Biochemist: The target is a phosphoribosyltransferase domain-containing protein from Sphingobium, and the sequence shown may be only one domain of it. The binder is an antibody Fv, and residues are numbered sequentially along each chain.

Target: MTGFGIGLGSNVTARPETPLMLAARLMLRAIRAAGYEEGATIVPVPSGTHTRPGSDFVGGRIARVIEIRDPNFASAPLLHFARSVPRTAAGRRRTETALRVNLRASAMIPSKRRVILLDDVMTTGAHLRAAAGFLAERGIRVDDAFVVARQAVNCPENMFNVPVLDL

Starting antibody, heavy and light chains: VH: EVQLQQSGAELVKPGASVKLSCKASGYTFIEHAMHWVKQRPGQGLEWIGLIFPADDDTYYNEKFKTRATLTVDKSSSTAYMQLSSLTSEDSAVYYCARMSLLNGSFVMDVWGTGTTVTVSS VL: QIVLTQSPALMAASPGEKVTITCSVSSSVNTNFLHWYQQKSETSPKPWIYGASKLASGVPIRFSGSGSGTSYSLTISSLEAEDAATYYCQQYGNNTSTFGGGTKLEIK

Predicted starting complex, target first:
Amino acid sequence: MTGFGIGLGSNVTARPETPLMLAARLMLRAIRAAGYEEGATIVPVPSGTHTRPGSDFVGGRIARVIEIRDPNFASAPLLHFARSVPRTAAGRRRTETALRVNLRASAMIPSKRRVILLDDVMTTGAHLRAAAGFLAERGIRVDDAFVVARQAVNCPENMFNVPVLDL
Amino acid sequence: EVQLQQSGAELVKPGASVKLSCKASGYTFIEHAMHWVKQRPGQGLEWIGLIFPADDDTYYNEKFKTRATLTVDKSSSTAYMQLSSLTSEDSAVYYCARMSLLNGSFVMDVWGTGTTVTVSS
Amino acid sequence: QIVLTQSPALMAASPGEKVTITCSVSSSVNTNFLHWYQQKSETSPKPWIYGASKLASGVPIRFSGSGSGTSYSLTISSLEAEDAATYYCQQYGNNTSTFGGGTKLEIK
């Protein structure tokens, strides 16, 4: 699975759009540059505390804005966790499997288009791998994931860099 | 070690229903989807459907969708397949098969011993 | 629905011969979800090659798999008597699966 990220840095005061709108615009550009100019189904990765179908989360907001800006993309914020995962029970060695079996889909994930993952924050990558595994277990392959740029050693205020992310 | 023990042979009449069982042992039952596969004598393998034990989510081959029902009992680590409105075309061996992640691929890695169903008047 | 067509349906070959069996798929499938199973008479199928080209545990290295898109093959570089079996290709996609019709391989 190949990952792509975007930077949300720069405190340029001349920008008229919100940070969410900027993130979505830059992410859509990165998505198209990665070979998805014909569109895709975007599955935002739920946070570990997102346990209610349809409840709001940042990845879902980004996906919806992308869909509004380019209708060739479909937002599918259909994943949630059945329960919050206890940190001690998850264990570092088995975190991906525990997360995968705790994932739920609130509706059938559209599969006629290529499917990509979207996450707002890059952590250990365990949630991304768990979501990819959940989809793969259902015969849905994901080749690329897109995240808000992982904070490098640079200052957080310069998060709007050219998006490149390793997975 | 990892085993899928299937129920014994069934002799049934046309029009009846049968419920086959597949008891899993040696692994964490809810971590693996369970498939069901039909094989008529001297014929190939035909996929019936699958179930995810963690949430009872099920998917079926369209051919079987109206007659087959897949269920699980998580407390006994047992999967079930019920097939209704039986005809002579349903005389076959029925396998359960566990699906596992092997180096990035999900594969039916462990198969049950099969249950023979014979439909005769 | 995706149809998998195996060729040949039946073949016989001598020990030491190279054997190739094919699996044609009615529309392109992901290689990661294309698998081969071996089934001997009166036994359950066993995974043999998965993800088009990866050998299952215990499978001899004389077996190989290749392919992409709509065309896949299983090759035995030098046939041995124990390889007599029926080989099935299988695809998995969007929570559904299909098997090929099988290729029965006999030893002359």

Every verdict on binding here comes from scoring a predicted interface, and the structures are computed too, so nothing has been measured.

Biochemist: The first step is the light-chain mutation Y92H, in CDR-L3. Y92 hydrogen-bonds to the backbone of the target's E137 and lies against E137, R138 and G139. How would binding to the target shift if the binder took on Y92H?

Structural biologist: It would probably strengthen, so H92 enters the template. H92 keeps the hydrogen bond to the E137 backbone but loses the broader packing. Elsewhere, heavy Y59 now contacts the target's R138 and hydrogen-bonds to it. Histidine is likely tolerated because it is a smaller ring that is still polar, and the gain at Y59 may account for the improvement.

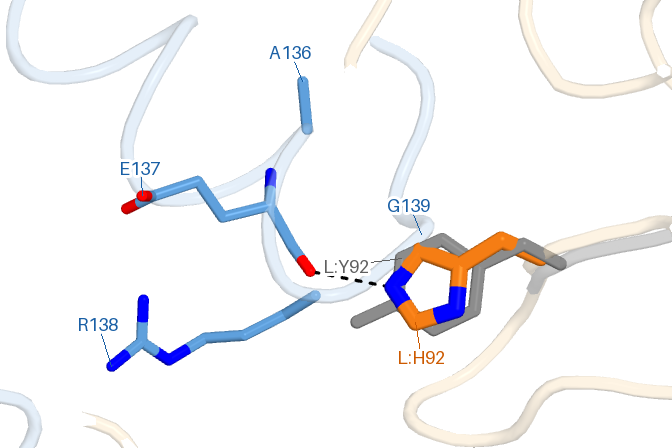
Light Y92H near target residues A136, E137, R138 and G139, with the old side chain in gray, the new one in orange and the target in blue. These views use one predicted model apiece and draw its polar contacts as dashes; only those that persist from model to model count as bonds in the text.

Biochemist: Next is heavy F106Y, in CDR-H3. F106 sits against the target's R100, G133, A136 and E137. Is it correct to say that the F106Y variant outperforms the template in binding the target?

Structural biologist: Incorrect; it is predicted to underperform by a wide margin, and the template stays as it was. The model does not settle on a reliable placement for Y106. The contacts therefore don't explain why one added hydroxyl costs so much.

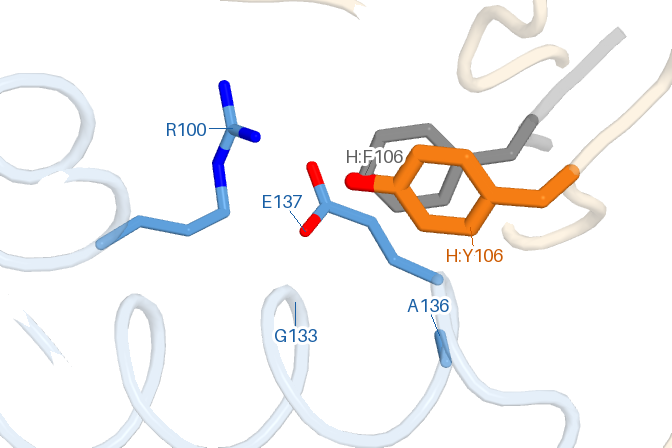
Heavy F106Y near target residues R100, G133, A136 and E137.

Biochemist: This step pairs two heavy-chain mutations, D55N in CDR-H2 and F106K in CDR-H3. D55 forms a salt bridge with the target's R104, and F106 makes the contacts I just described. How would the pair change the interaction with the target?

Structural biologist: It would weaken it greatly, by prediction, so neither mutation is kept. Neither new residue is placed with confidence. Lysine gives up the aromatic ring and brings a positive charge close to the target's R100, which may contribute, but the step can't separate the two mutations.

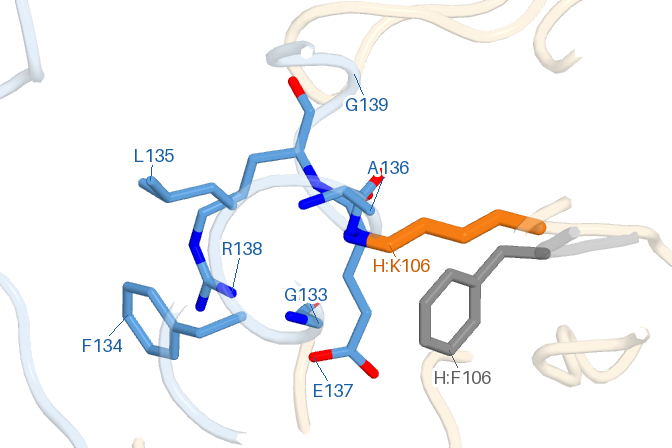
Heavy F106K laid onto the earlier design's pose, near target residues G133 through G139.

Biochemist: Now heavy I30T in CDR-H1 comes with light N30Y in CDR-L1. Heavy I30 rests on the target's V101, and light N30 on its R141. How would binding shift with both?

Structural biologist: It would probably not shift, and the template is unchanged. T30 makes only marginal contact with V101, while Y30 still covers R141 and light N32 gains a hydrogen bond to R141. Threonine is smaller and more polar than isoleucine, so a little lost greasy contact may be offset by the gain around R141.

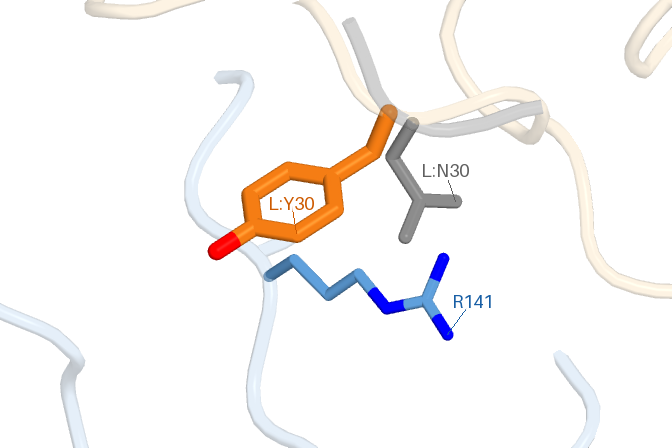
Light N30Y near target residue R141.

Biochemist: Heavy F52P, in CDR-H2, is next, together with light G93D in CDR-L3. F52 lies over the target's E137 and R138, whereas G93 only grazes R138 and G139. Is it correct to say that this variant outperforms the template?

Structural biologist: Incorrect; it is predicted to fall far short, and the template stands. Neither new residue has a dependable position. Proline lacks the aromatic ring that covers E137 and R138, which may be part of the problem, though G93D could share the blame.

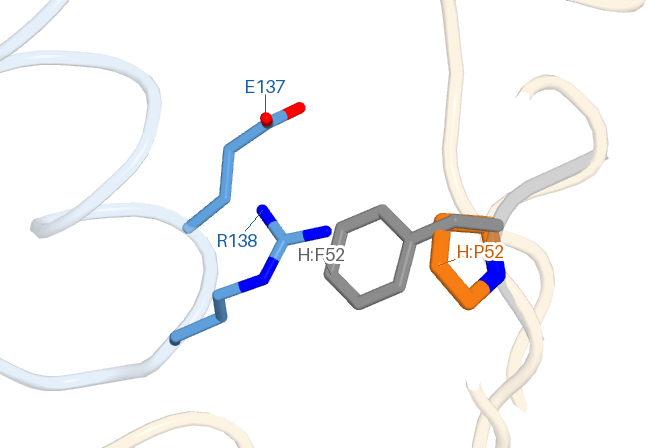
Heavy F52P laid onto the earlier design's pose, near target residues E137 and R138.

Biochemist: A single mutation this time, heavy E31D in CDR-H1. E31 packs against the target's T97 and V101. How would E31D change the interaction with the target?

Structural biologist: It would weaken it severely, according to the prediction, so E31 stays. D31 makes only slight contact with T97 and V101, the whole binding pose moves, and the hydrogen bond from heavy A54's backbone to the target's R104 disappears. The charge is the same, so the shorter side chain is the likely culprit.

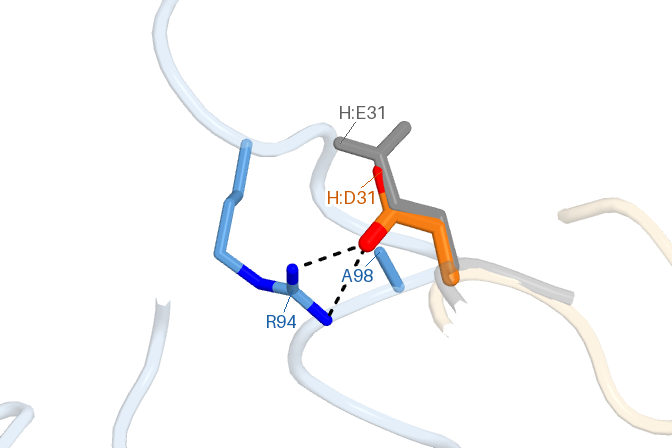
Heavy E31D with the old binder laid onto the new pose, near target residues R94 and A98.

Biochemist: Heavy A54V in CDR-H2 now joins light G93Q in CDR-L3. A54 uses its backbone to hydrogen-bond to the target's R104, and G93 just reaches R138 and G139. How would binding shift?

Structural biologist: It would probably weaken a great deal, so the template is not updated. The model gives no trustworthy position for V54 or Q93. Both replacements are bulkier than the originals, and crowding is a reasonable guess, but the pair doesn't show which one matters.

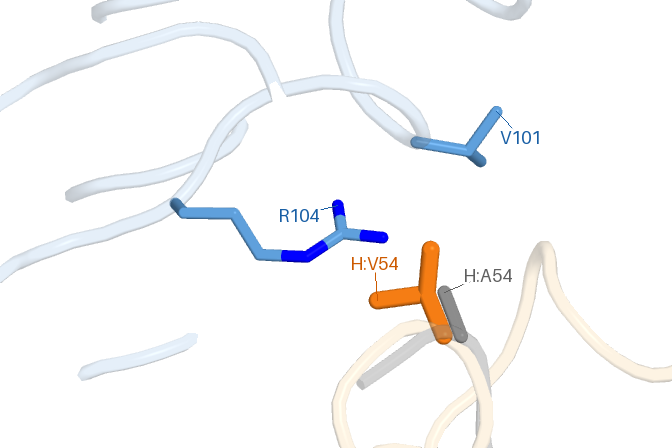
Heavy A54V near target residues V101 and R104.

Biochemist: Heavy F106Y returns, now alongside light N94D in CDR-L3. F106 contacts the target's R100, G133, A136 and E137. N94 hydrogen-bonds to S111, and its backbone pairs with that of G139. Does this variant outperform the template?

Structural biologist: Correct; it is predicted to outperform it, and both mutations are carried forward. Y106 hydrogen-bonds to R100 and still packs on G133, A136 and E137. D94 keeps both of N94's contacts, and heavy E31 gains a backbone hydrogen bond to R100. Since F106Y alone was predicted to do badly, tyrosine can't take the credit by itself. Aspartate's negative charge may suit this arginine-rich surface, but N94D is not tested alone.

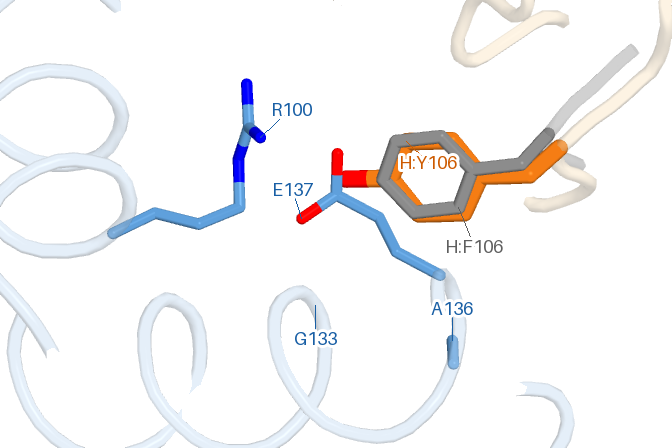
Heavy F106Y near target residues R100, G133, A136 and E137.

Biochemist: Next come heavy D55F in CDR-H2 and light N95S in CDR-L3. In the current template, D55 contacts the target's R104 and forms a salt bridge with R138. N95 touches M108 and pairs backbone to backbone with R138. How would these mutations change the interaction?

Structural biologist: They would weaken it heavily, by prediction, and the template keeps D55 and N95. Neither replacement is confidently placed. Phenylalanine can't form a salt bridge or a side-chain hydrogen bond beside those arginines, which may be why, although N95S is a second suspect.

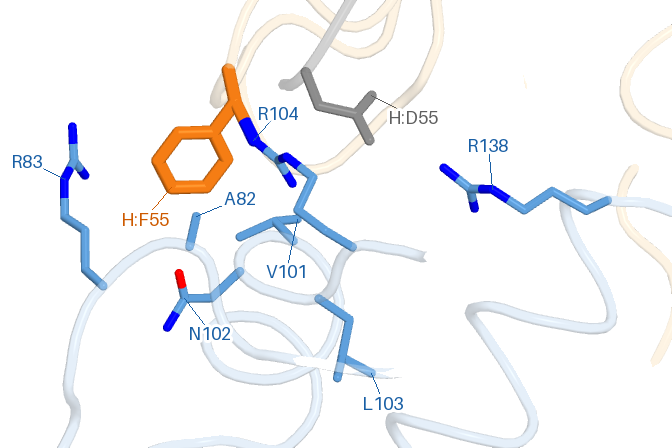
Heavy D55F near target residues including V101, L103, R104 and R138.

Biochemist: Heavy I30F in CDR-H1 is combined with light G93N in CDR-L3. Both original residues have only faint contact with the target, I30 with V101 and G93 with G139. How would binding shift?

Structural biologist: It would likely weaken sharply, so the template carries on unaltered. The model can't place F30 or N93 reliably. Such faint starting contacts don't explain so large a loss; added bulk at one or both sites is possible, but no more than that.

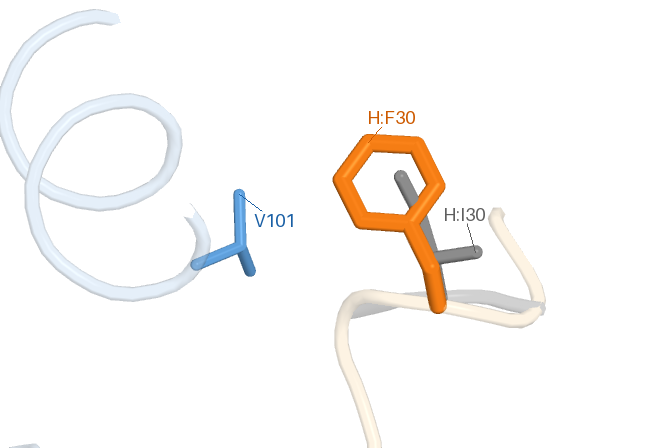
Heavy I30F laid onto the earlier design's pose, near target residue V101.

Biochemist: Two heavy-chain mutations in CDR-H2 follow, F52Y and Y59N. F52 covers the target's E137 and R138, and Y59 packs on R138 and hydrogen-bonds to it. Is it correct to say that this variant outperforms the template?

Structural biologist: Incorrect; it is predicted to underperform, and the template remains. Y52 keeps F52's contacts, but N59 has no lasting contact with the target. Heavy D57 also loses its salt bridge with R138, heavy M99 loses E137, and light N95 moves from M108 to R138. Asparagine is smaller and has no aromatic ring to lay against R138, so Y59N looks the likelier cause.

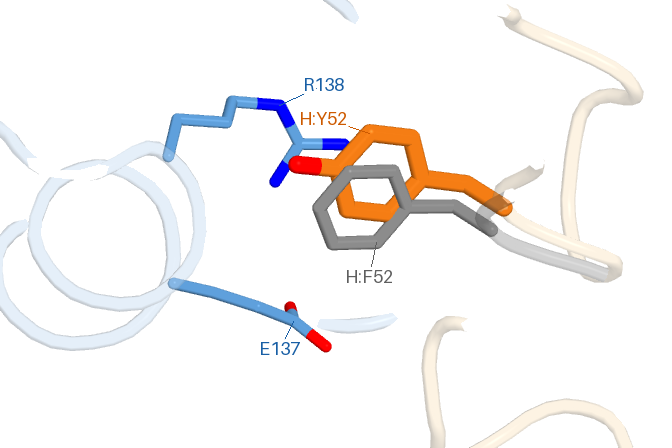
Heavy F52Y near target residues E137 and R138.

Biochemist: Heavy D55E in CDR-H2 is paired with light F33L in CDR-L1. D55 contacts the target's R104 and forms a salt bridge with R138, while F33 spans A136, G139, I140 and R141. How would the pair change the interaction?

Structural biologist: It would weaken it, by prediction, so both originals stay. E55 preserves D55's contacts, but L33 reaches only G139, and heavy Y59 loses its hydrogen bond to R138. Leucine is smaller than phenylalanine and not aromatic, so it probably covers less of the target.

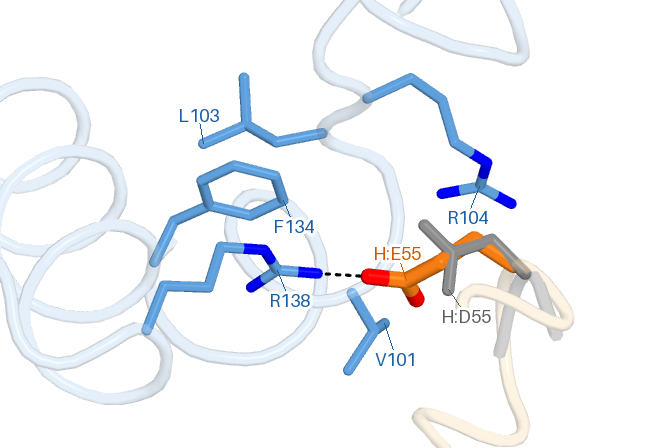
Heavy D55E near target residues V101, L103, R104, F134 and R138.

Biochemist: Staying in CDR-H2, this step makes heavy A54M and D57N. A54's backbone hydrogen-bonds to the target's R104, and D57 forms a salt bridge with R138. How would binding shift?

Structural biologist: It would probably weaken by a large margin, and the template is kept. M54 gains contact with V101, but the hydrogen bond to R104 is gone, and N57 hardly meets R138. Asparagine is neutral and can't replace the salt bridge, which may explain part of the loss.

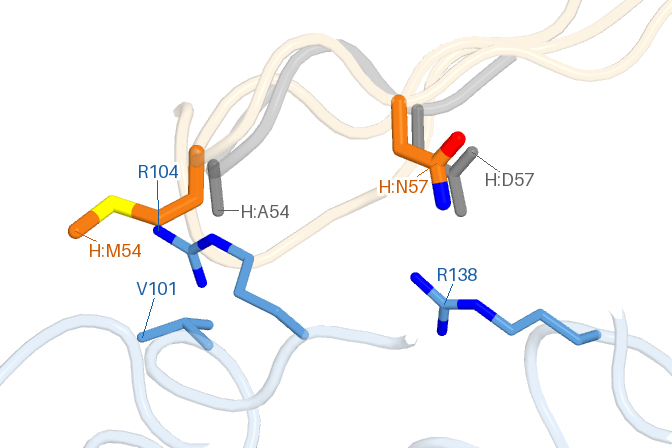
Heavy A54M and D57N near target residues V101, R104 and R138.

Biochemist: Heavy Y106R in CDR-H3 is tried alone. Y106 hydrogen-bonds to the target's R100 and packs on G133, A136 and E137. Does Y106R outperform the template?

Structural biologist: Incorrect; it is predicted to be far poorer, so Y106 stays. R106 has no dependable position in the model. Arginine removes the aromatic ring and sets a positive charge near the target's R100, which probably repels it.

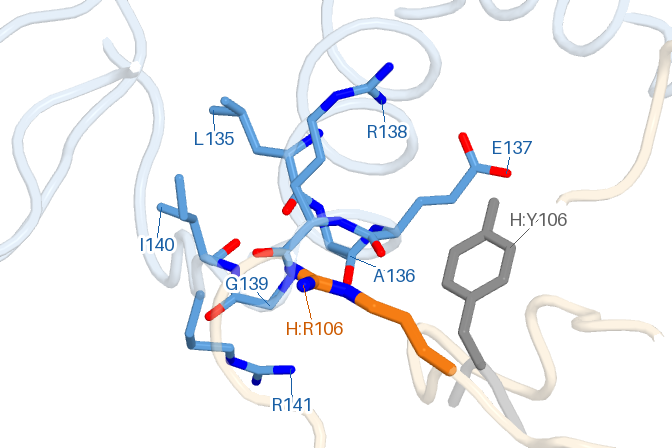
Heavy Y106R laid onto the earlier design's pose, near target residues L135 through R141.

Biochemist: Now heavy D55Q in CDR-H2 comes with light N32L in CDR-L1. D55 contacts R104 and forms the salt bridge with R138, and N32 scarcely reaches R141. How would these mutations change the interaction with the target?

Structural biologist: They would strengthen it, by prediction, and both join the template. Q55 gives up the salt bridge but hydrogen-bonds to the backbone of R100, V101 and L103 and packs on R104 and F134. L32 now rests on R141, and heavy I30 gains firmer contact with V101. Glutamine's polar amide suits exposed backbone groups, a plausible reason, though the pair is not split.

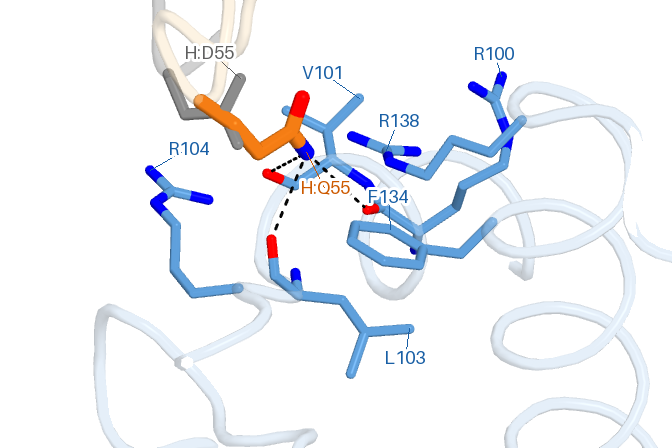
Heavy D55Q near target residues R100, V101, L103, R104, F134 and R138.

Biochemist: Heavy D57Q in CDR-H2 goes with light H92E in CDR-L3. D57 holds the target's R138 through a salt bridge, and H92 hydrogen-bonds to the backbone of E137. How would binding shift?

Structural biologist: It would likely weaken very substantially, so neither mutation is adopted. Neither new residue is placed with confidence. Glutamine drops the charge that pairs with R138, and glutamate puts a negative charge near the target's E137; either could hurt.

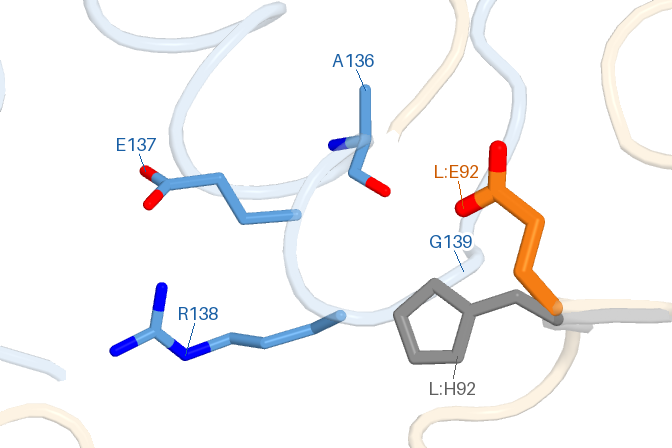
Light H92E laid onto the earlier design's pose, near target residues A136, E137, R138 and G139.

Biochemist: Which design finishes as the overall best?

Structural biologist: The template with heavy D55Q and F106Y and light N32L, Y92H and N94D. It is predicted to bind far better than the starting antibody, through a confidently modelled interface.

Final antibody, heavy and light chains: VH: EVQLQQSGAELVKPGASVKLSCKASGYTFIEHAMHWVKQRPGQGLEWIGLIFPAQDDTYYNEKFKTRATLTVDKSSSTAYMQLSSLTSEDSAVYYCARMSLLNGSYVMDVWGTGTTVTVSS VL: QIVLTQSPALMAASPGEKVTITCSVSSSVNTLFLHWYQQKSETSPKPWIYGASKLASGVPIRFSGSGSGTSYSLTISSLEAEDAATYYCQQHGDNTSTFGGGTKLEIK

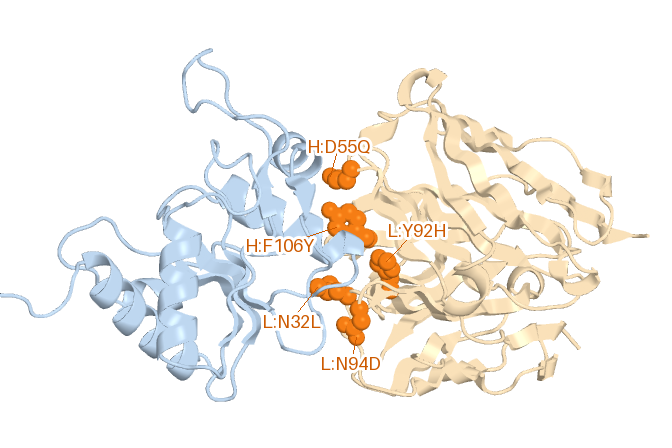
The whole final complex, with the target in pale blue, the binder in pale orange and the side chains that differ from the start as orange spheres.

Biochemist: What does this target want from a binder?

Structural biologist: The predictions favor a heavy chain that answers the target's arginines with polar, acidic and aromatic side chains. Keep glutamate at heavy 31, where even aspartate looks too short. Keep an aromatic at 52, tyrosine at 59 and aspartate at 57 to hold E137 and R138. At 55, glutamine looks best, and phenylalanine is a poor bet. At 106, use tyrosine in the final context and avoid lysine or arginine. Leave 54 as alanine, since both larger residues tried there come with big predicted losses.

On the light chain, the predictions favor phenylalanine at 33 and leucine at 32 for the stretch from A136 to R141, histidine at 92 for the E137 backbone, and aspartate at 94 near S111 and G139. Glycine at 93 is best left alone, because every step that replaces it is predicted to fail badly. Many of these lessons come from paired mutations, including all those at heavy 54, 55 and 57 and light 93, so they remain suggestions until each change is tested alone.